# A nanobody against SulA, side chain by side chain

The starting design was a 116-residue nanobody seated on a mostly helical patch of the cell division inhibitor SulA from Simiduia. Nothing was measured in a lab: structures and outcomes were all computed.

Target sequence: MNIAAHTHNQPLARKAPAVERCRSTRLTELVVPNAEQHTLLLPMLQYLSNQHKDRWVTIISDKAVSQRWLKEQGVNVNTIRVIQAQHVNDALWMTWEAVANGTSHTVIAELGVQTQTVIRELEQAADEGDCRVVLVRSR

Starting nanobody: QVQLVESGGGLVQPGGRLRLSCAASGFDVTDYPMQWYRQSPGTERELVAAIIEKLGYIDYGDSVKGRFTISRDNAKTTVYLEMNSLKPEDTATYYCSALRNYQRYWGRGTQVTVSS

A model of the two together, with the target as the first chain:
Amino acid sequence: MNIAAHTHNQPLARKAPAVERCRSTRLTELVVPNAEQHTLLLPMLQYLSNQHKDRWVTIISDKAVSQRWLKEQGVNVNTIRVIQAQHVNDALWMTWEAVANGTSHTVIAELGVQTQTVIRELEQAADEGDCRVVLVRSR
Amino acid sequence: QVQLVESGGGLVQPGGRLRLSCAASGFDVTDYPMQWYRQSPGTERELVAAIIEKLGYIDYGDSVKGRFTISRDNAKTTVYLEMNSLKPEDTATYYCSALRNYQRYWGRGTQVTVSS
């Protein structure tokens, strides 16, 4: 018998309970002081860069990110891409596109304080792209 | 093929008002971020206003907030910049910009001069 409706074997049937798949689980906001951002993000990048090697971890930031330094810290830089955006409006759009288009399993973005409307649109895009979104800001 | 054409610039007295238009061809202005930038000689271009309709997002540069308004027409072919309470510091070439497929497009610019 096929329990596939609940596991993996219907022609790729859905198995997630509605409670486990609520939209809020795909987007996380991290509010950390600037001095601690690298300390918090580095273990995350070490883990994520080795999870799904067929899709990107995409970082969208206005700051330079040294891939050489990341490699020295044990991050798999072959699965990470960095998109540098100088203005928040560009960062917002690039985040939306990277999340929605299915090419990243995780997008980490520095977008500052955003309205609930923007957050909801990103959550919907995360569902569409099967993508986890991590928004990092300081305060 | 993407083209952006600005119009509506000119000479105006301080305290005056102008309306700039950016005619876009090759795409719907609500599908991509649309922005206005400006540049004075010897300076870098600075963001003046942005609209990303898909995200419900509008933003303005600090020096123009409350005085300028970005909008678009119902046909989704034109973006506007309404400029009120103009100051000599607003004198610049104003450029329309679009961000599409990670590539930025620029218009040719229109000159705004605020002088007595």
């Amino acid at each position: 018998m096929n329990i596939a409706a609940h596991t993996h074997n219907q022609p790729l049937a859905r198995k997630a309970p509605a409670v486990e798949r609520c939209r809020s689980t795909r987007l996380t906001e991290l509010v950390v002081p600037n001095a601690e951002q690298h300390t918090l993000l580095l273990p995350m990048l070490q883990y994520l860069s080795n999870q799904h090697k067929d899709r990107w971890v995409t970082i969208i930031s206005d700051k330079a990110v040294s891939q050489r330094w990341l490699k020295e810290q044990g991050v798999n830089v072959n699965t990470i891409r960095v998109i540098q955006a100088q203005h928040v409006n560009d960062a917002l759009w690039m985040t939306w596109e990277a999340v929605a288009n299915g090419t990243s399993h995780t997008v980490i973005a520095e977008l500052g304080v955003q309205t609930q409307t923007v957050i909801r649109e990103l959550e919907q895009a995360a569902d569409e792209g099967d993508c986890r979104v991590v928004l990092v800001r300081s305060r | 093929q993407v083209q952006l054409v600005e119009s509506g610039g000119g000479l105006v007295q301080p305290g005056g008002r102008l309306r700039l238009s950016c005619a876009a061809s090759g795409f719907d202005v609500t599908d991509y971020p649309m922005q206005w930038y400006r540049q004075s000689p010897g300076t870098e271009r600075e963001l003046v206003a942005a609209i990303i309709e898909k995200l419900g997002y509008i933003d303005y540069g600090d020096s123009v907030k409350g005085r300028f308004t970005i909008s678009r027409d119902n046909a989704k072919t034109t973006v506007y910049l309404e400029m009120n309470s103009l100051k000599p510091e607003d004198t610049a070439t104003y450029y329309c910009s679009a961000l599409r497929n990670y590539q930025r497009y620029w218009g040719r610019g229109t000159q705004v001069t605020v002088s007595s």

Numbering runs sequentially along each chain, not by an antibody scheme. Binder residues P33, I52, K54 and L99, drawn from all three CDRs, gathered around target W93. CDR2 also covered target N89, L92 and W96, while CDR3 reached target I83 and M94. Target D90 took a hydrogen bond from binder Q35 and a salt bridge from binder R104.

Each round was built on the best design so far, the incumbent, and judged against it. All replacements were in the binder.

## The loops around target N89 and W93

In round 1, the Y57V variant was set against the starting design, and its predicted binding was superior. The CDR2 tyrosine had rested on target N89 and L92, whereas valine only grazed those two and target V118. Binder Q35 also lost its bond to target D90, and framework Y37 left target H87. These thinner contacts did not explain the gain, but the variant became the incumbent.

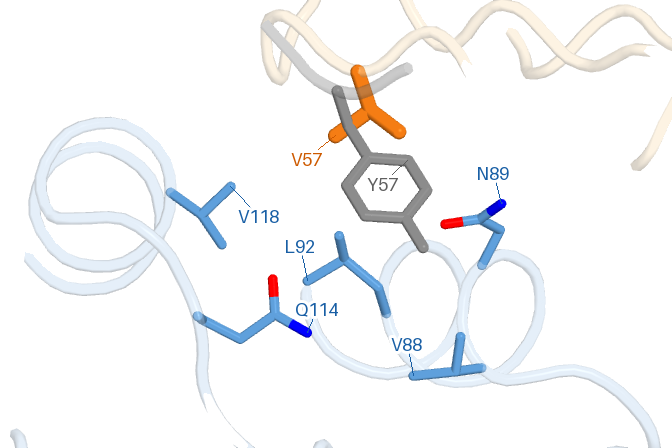
Y57V near target N89, L92 and V118, with the old side chain gray, the new one orange and target residues blue. Throughout, dashed lines are the polar contacts of just the one model drawn; the text counts only contacts that most of the models share.

Round 2 paired D31L with Y102F, and the takeaway was that modelled binding held steady. Binder position 31 in CDR1 only brushed target W93 either way. In CDR3, phenylalanine kept the tyrosine's contacts with target I83, M94 and E97, adding target A98 and a backbone hydrogen bond to E97. The hydroxyl looked dispensable here, but neither replacement was kept.

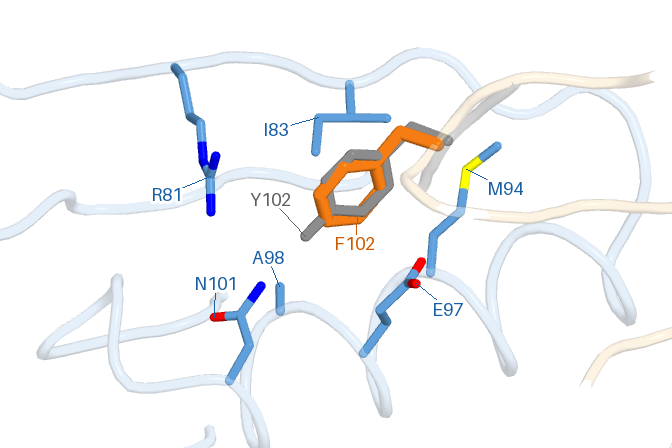
Y102F among target I83, M94, E97 and A98.

What P33Q did to predicted binding in round 3 was strengthen it. The CDR1 proline had touched only target W93. Glutamine kept that contact, reached target N89 and hydrogen-bonded to target D90. Binder Q35 regained its own bond to that aspartate, and binder L99 gained a backbone bond to target W93. An amide can donate hydrogen bonds where proline cannot, which plausibly helped. Q33 was carried forward.

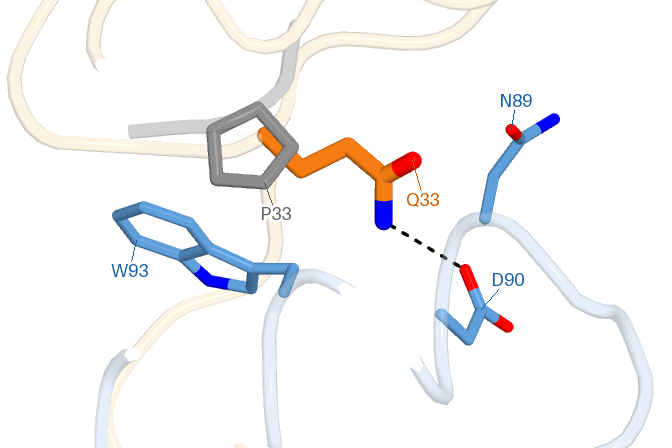
P33Q beside target N89, D90 and W93.

Round 4, Y32A plus Q33V against SulA: no appreciable computed effect. Binder position 32 stayed at the fringe of target W93. Valine held on to that tryptophan but gave up target N89 and D90, while binder I52 picked up target N89 and L92 and binder Y102 bonded to the backbone of target A98. Those gains may have offset the missing amide. The incumbent stayed.

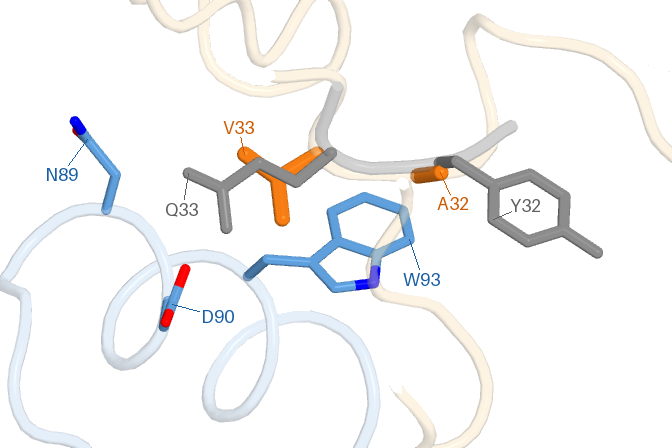
Q33V and Y32A with target N89, D90 and W93.

The outcome of Y32G with V57Y in round 5 was a more stable predicted complex. Glycine, like the tyrosine before it, hardly met target W93. The restored Y57 lay against target N89, L92 and V118 and hydrogen-bonded to N89. Elsewhere in CDR2, I52 gained target L92, L55 gained target L122, and D59 gained target N89. Since removing Y57 had helped earlier, its value may have depended on the surrounding loops, or the flexible glycine may have supplied the gain. Both replacements entered the incumbent, with the credit unresolved.

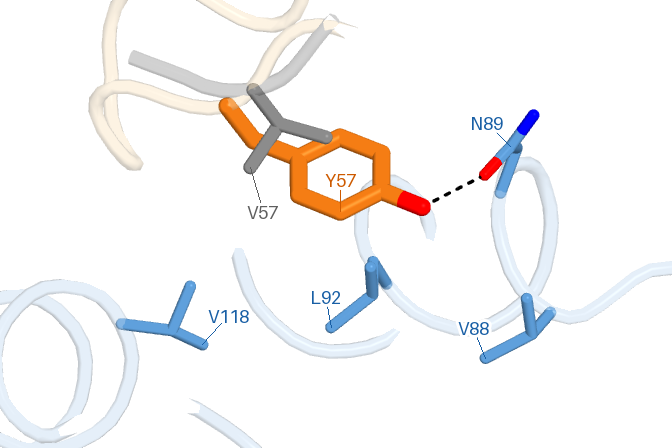
V57Y next to target V88, N89, L92 and V118.

For R100Y in round 6, predicted affinity was compromised. Both side chains at this CDR3 position merely skimmed target W93 and E97, so the ring bought no new packing, and binder Y102 lost target M94. The cost may have come indirectly through the loop. R100 stayed.

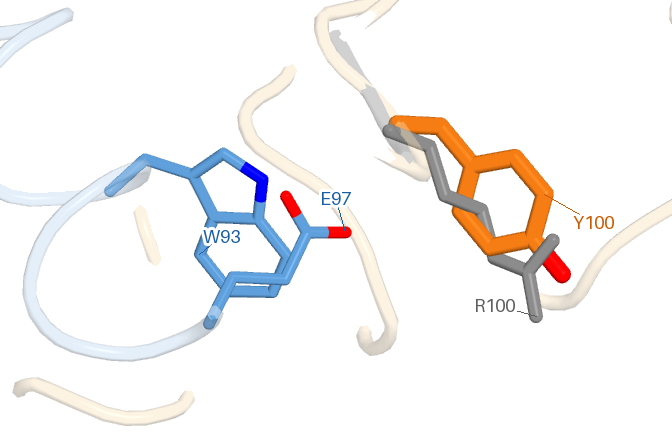
R100Y near target W93 and E97.

## CDR2 and binder position 33, facing target N89 to W96

In round 7, I52E was compared with the incumbent, and its expected binding was far inferior. Isoleucine had nestled against target L92 and W93. The glutamate variant could not be placed reliably, so its contacts were unknown, though burying a charge against two hydrophobic side chains would usually be costly. It was dropped.

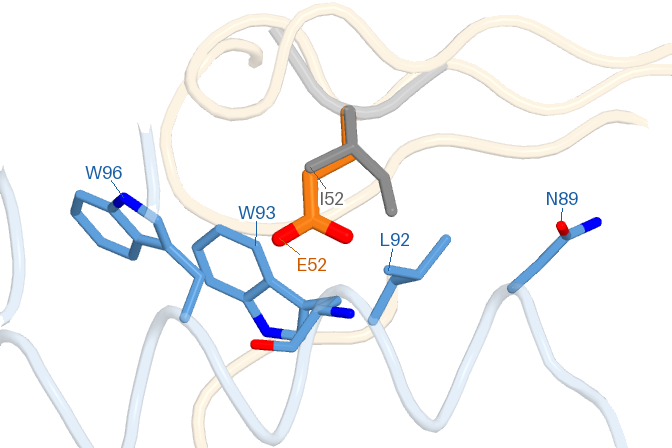
I52E laid onto the earlier design's pose, with target N89, L92, W93 and W96.

The takeaway for I52G in round 8 was that predicted binding deteriorated sharply. Glycine made no lasting contact with the target, binder Q33 lost its bond to target D90, and binder D59 no longer leaned on target N89. No charge was introduced this time, which suggested that the isoleucine's hydrophobic bulk mattered in itself. I52 remained.

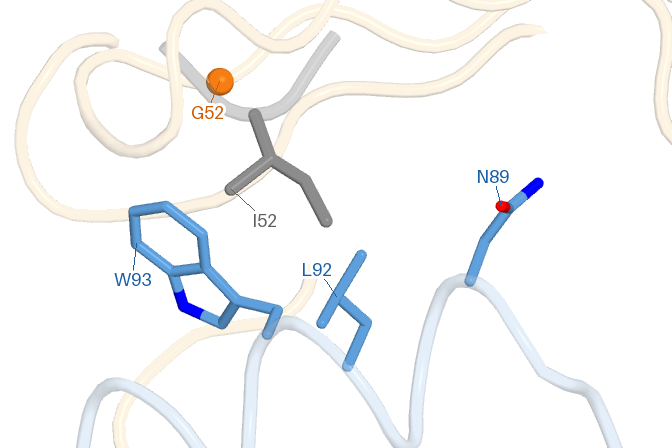
I52G facing target N89, L92 and W93.

In round 9, Q33Y and E53D together greatly weakened modelled binding. Tyrosine looked well connected, touching target N89, D90 and W93 and bonding to both the backbone and side chain of D90. Binder position 53 had no steady contact before or after. However, binder Q35 lost its bond to target D90, binder K54 left target W93, and binder L55 left target L122. The ring may have displaced its neighbours, although an effect of D53 on the loop could not be excluded. Both were discarded.

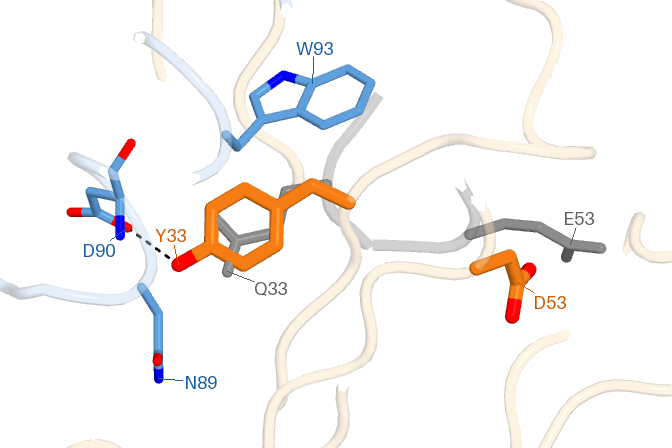
Q33Y and E53D with target N89, D90 and W93.

Round 10, L55F plus Y57N against SulA: strongly unfavorable in the prediction. Leucine had fitted among target L92, W96, V118, E121 and L122, and the flatter, stiffer phenylalanine missed L122. Asparagine lost the tyrosine's bond to target N89 and only grazed target L92 and V118. Either replacement could have loosened the cover over this largely hydrophobic patch, and neither was kept.

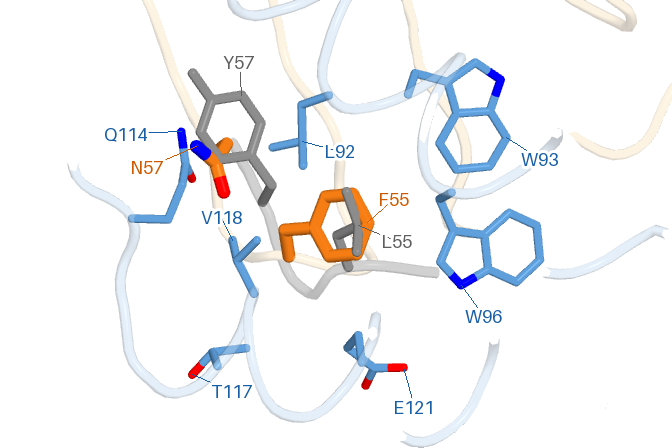
L55F and Y57N among target L92, W96, V118 and E121.

The outcome of Q33F alone in round 11 was a destabilized modelled complex. Phenylalanine touched target N89, D90 and W93 but had no side-chain donor for the aspartate. As in round 9, binder Q35 lost its bond to target D90 and binder L55 lost target L122, supporting the inference that an aromatic ring fitted poorly here. Q33 stayed.

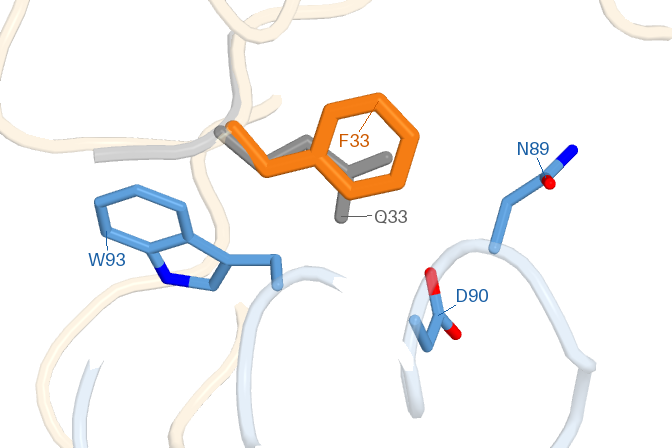
Q33F beside target N89, D90 and W93.

## CDR3 and the surface around target I83, M94 and E97

For I52V with Y102S in round 12, expected affinity was reduced. Valine, one carbon shorter than isoleucine, kept target W93 but not L92. Serine gave up the ring's contacts with target I83 and M94 and just brushed target E97. Both replacements removed nonpolar contact, so either could have been responsible. The incumbent stood.

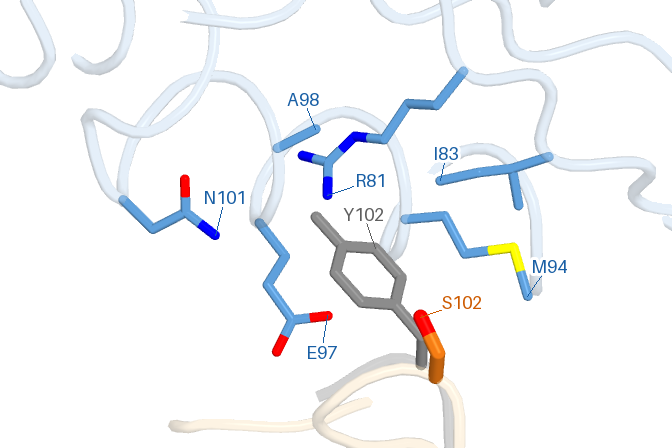
Y102S near target I83, M94 and E97.

In round 13, the N101G variant was set against the incumbent, and its predicted binding was essentially indistinguishable. Binder N101 had made a backbone hydrogen bond to target E97, and glycine made one to target W93 instead. The side chain apparently contributed little, but the replacement was not adopted.

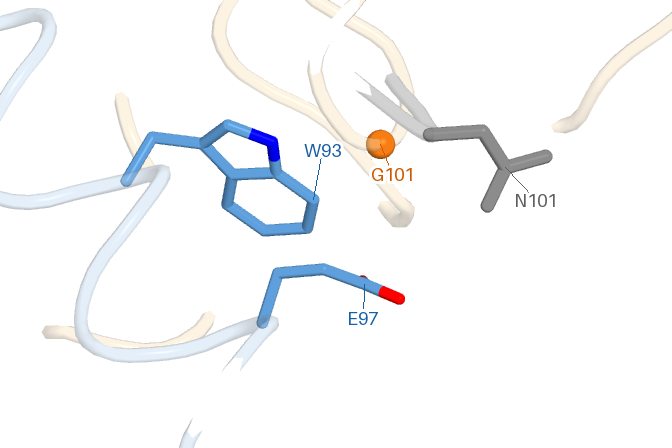
Binder N101G with target W93 and E97.

Round 14 combined L55A with Y102F, and computed binding deteriorated badly. Alanine retained only target L92 from the leucine's broad patch, and binder Y57 and D59 both lost their bonds to target N89. Phenylalanine meanwhile spread over target R81, I83, M94, E97 and A98. Because Y102F had been tolerated in round 2, L55A was the likelier cause, though it was never tested alone. Neither went forward.

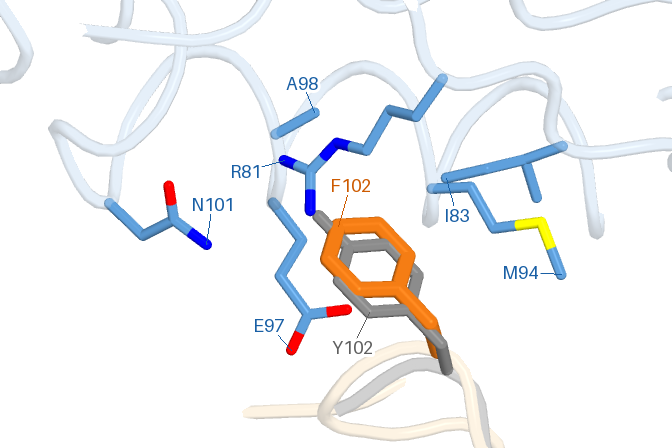
Y102F among target R81, I83, M94, E97 and A98.

What D31M and Y102I did to predicted binding in round 15 was weaken it. Methionine found a new contact on target W96, but isoleucine held only target I83 and lost M94. In CDR2, I52 slipped off target L92 and L55 off target L122. A branched chain may have bridged target I83 and M94 less well than a ring, although the pairing left that uncertain. Both were set aside.

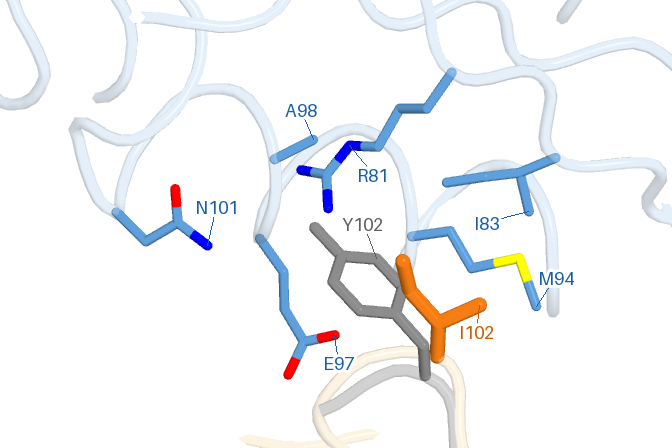
Y102I near target I83, M94 and E97.

## The polar contacts at target N89 and D90

Round 16, R104N against SulA: predicted to be highly unfavorable. The CDR3 arginine had formed a salt bridge with target D90, while the shorter, neutral asparagine scarcely reached target Q86 and D90. Binder Y57 also lost its bond to target N89. This single replacement suggested that the arginine's charge, reach or both were important, and R104 was retained.

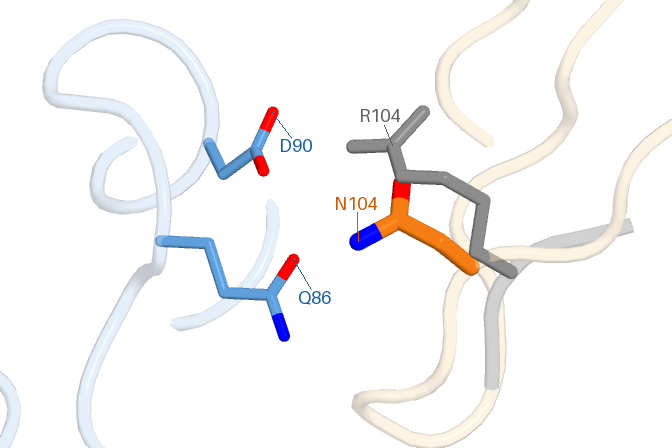
R104N beside target Q86 and D90.

The outcome of Q33G with D59N in round 17 was a less stable computed complex. Glycine lost target N89 and the bond to target D90, keeping only a glancing contact with target W93. Binder D59 had hydrogen-bonded to target N89, but asparagine found no steady partner. Binder Q35 lost its bond to target D90 as well. The thinner polar network was a plausible cause, with each replacement's share unknown. The incumbent was unchanged.

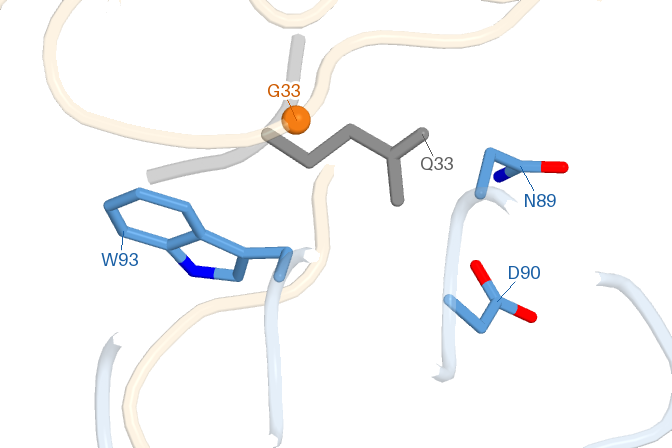
Q33G facing target N89, D90 and W93.

## The whole interface

The overall best was the round 5 design, with a confidently modelled interface and far better predicted binding than the start. Because binder position 57 had returned to tyrosine, its only net replacements were Y32G and P33Q.

Final nanobody: QVQLVESGGGLVQPGGRLRLSCAASGFDVTDGQMQWYRQSPGTERELVAAIIEKLGYIDYGDSVKGRFTISRDNAKTTVYLEMNSLKPEDTATYYCSALRNYQRYWGRGTQVTVSS

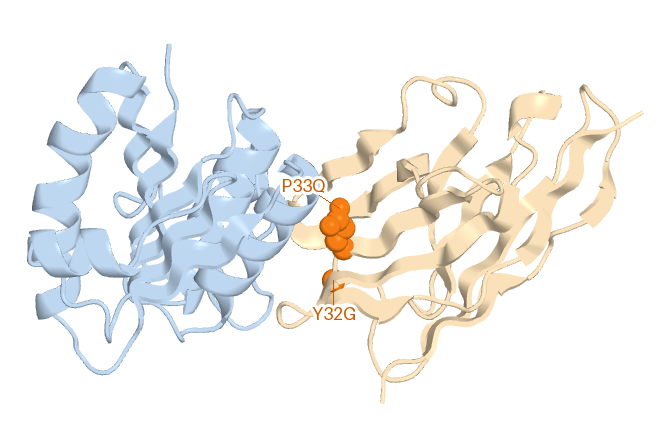
The final complex, with SulA pale blue, the nanobody pale orange and the side chains that differ from the start as orange spheres.

The predictions favored a binder that covered target L92, W93 and W96 with aliphatic side chains: isoleucine at 52, and leucine at 55 extending to target V118 and L122. Binder K54 and L99 also lay against target W93 but were never varied. An aromatic ring at binder 102, tyrosine or phenylalanine, appeared to suit target I83 and M94.

Beside that packing, they favored polar partners for target D90, namely the binder's R104 salt bridge and hydrogen bonds from Q33 and Q35, with binder Y57 and D59 engaging target N89. Context seemed to matter, since valine was preferred at 57 in the starting design and tolerated at 33 alongside A32.

The binder changes to avoid, by these predictions, were glutamate or glycine at 52, aromatic rings at 33, tyrosine at 100 and loss of the arginine at 104. Paired replacements also argued against resizing L55 or removing the ring at 102. Extra contacts at one position were a poor guide when established ones elsewhere fell away.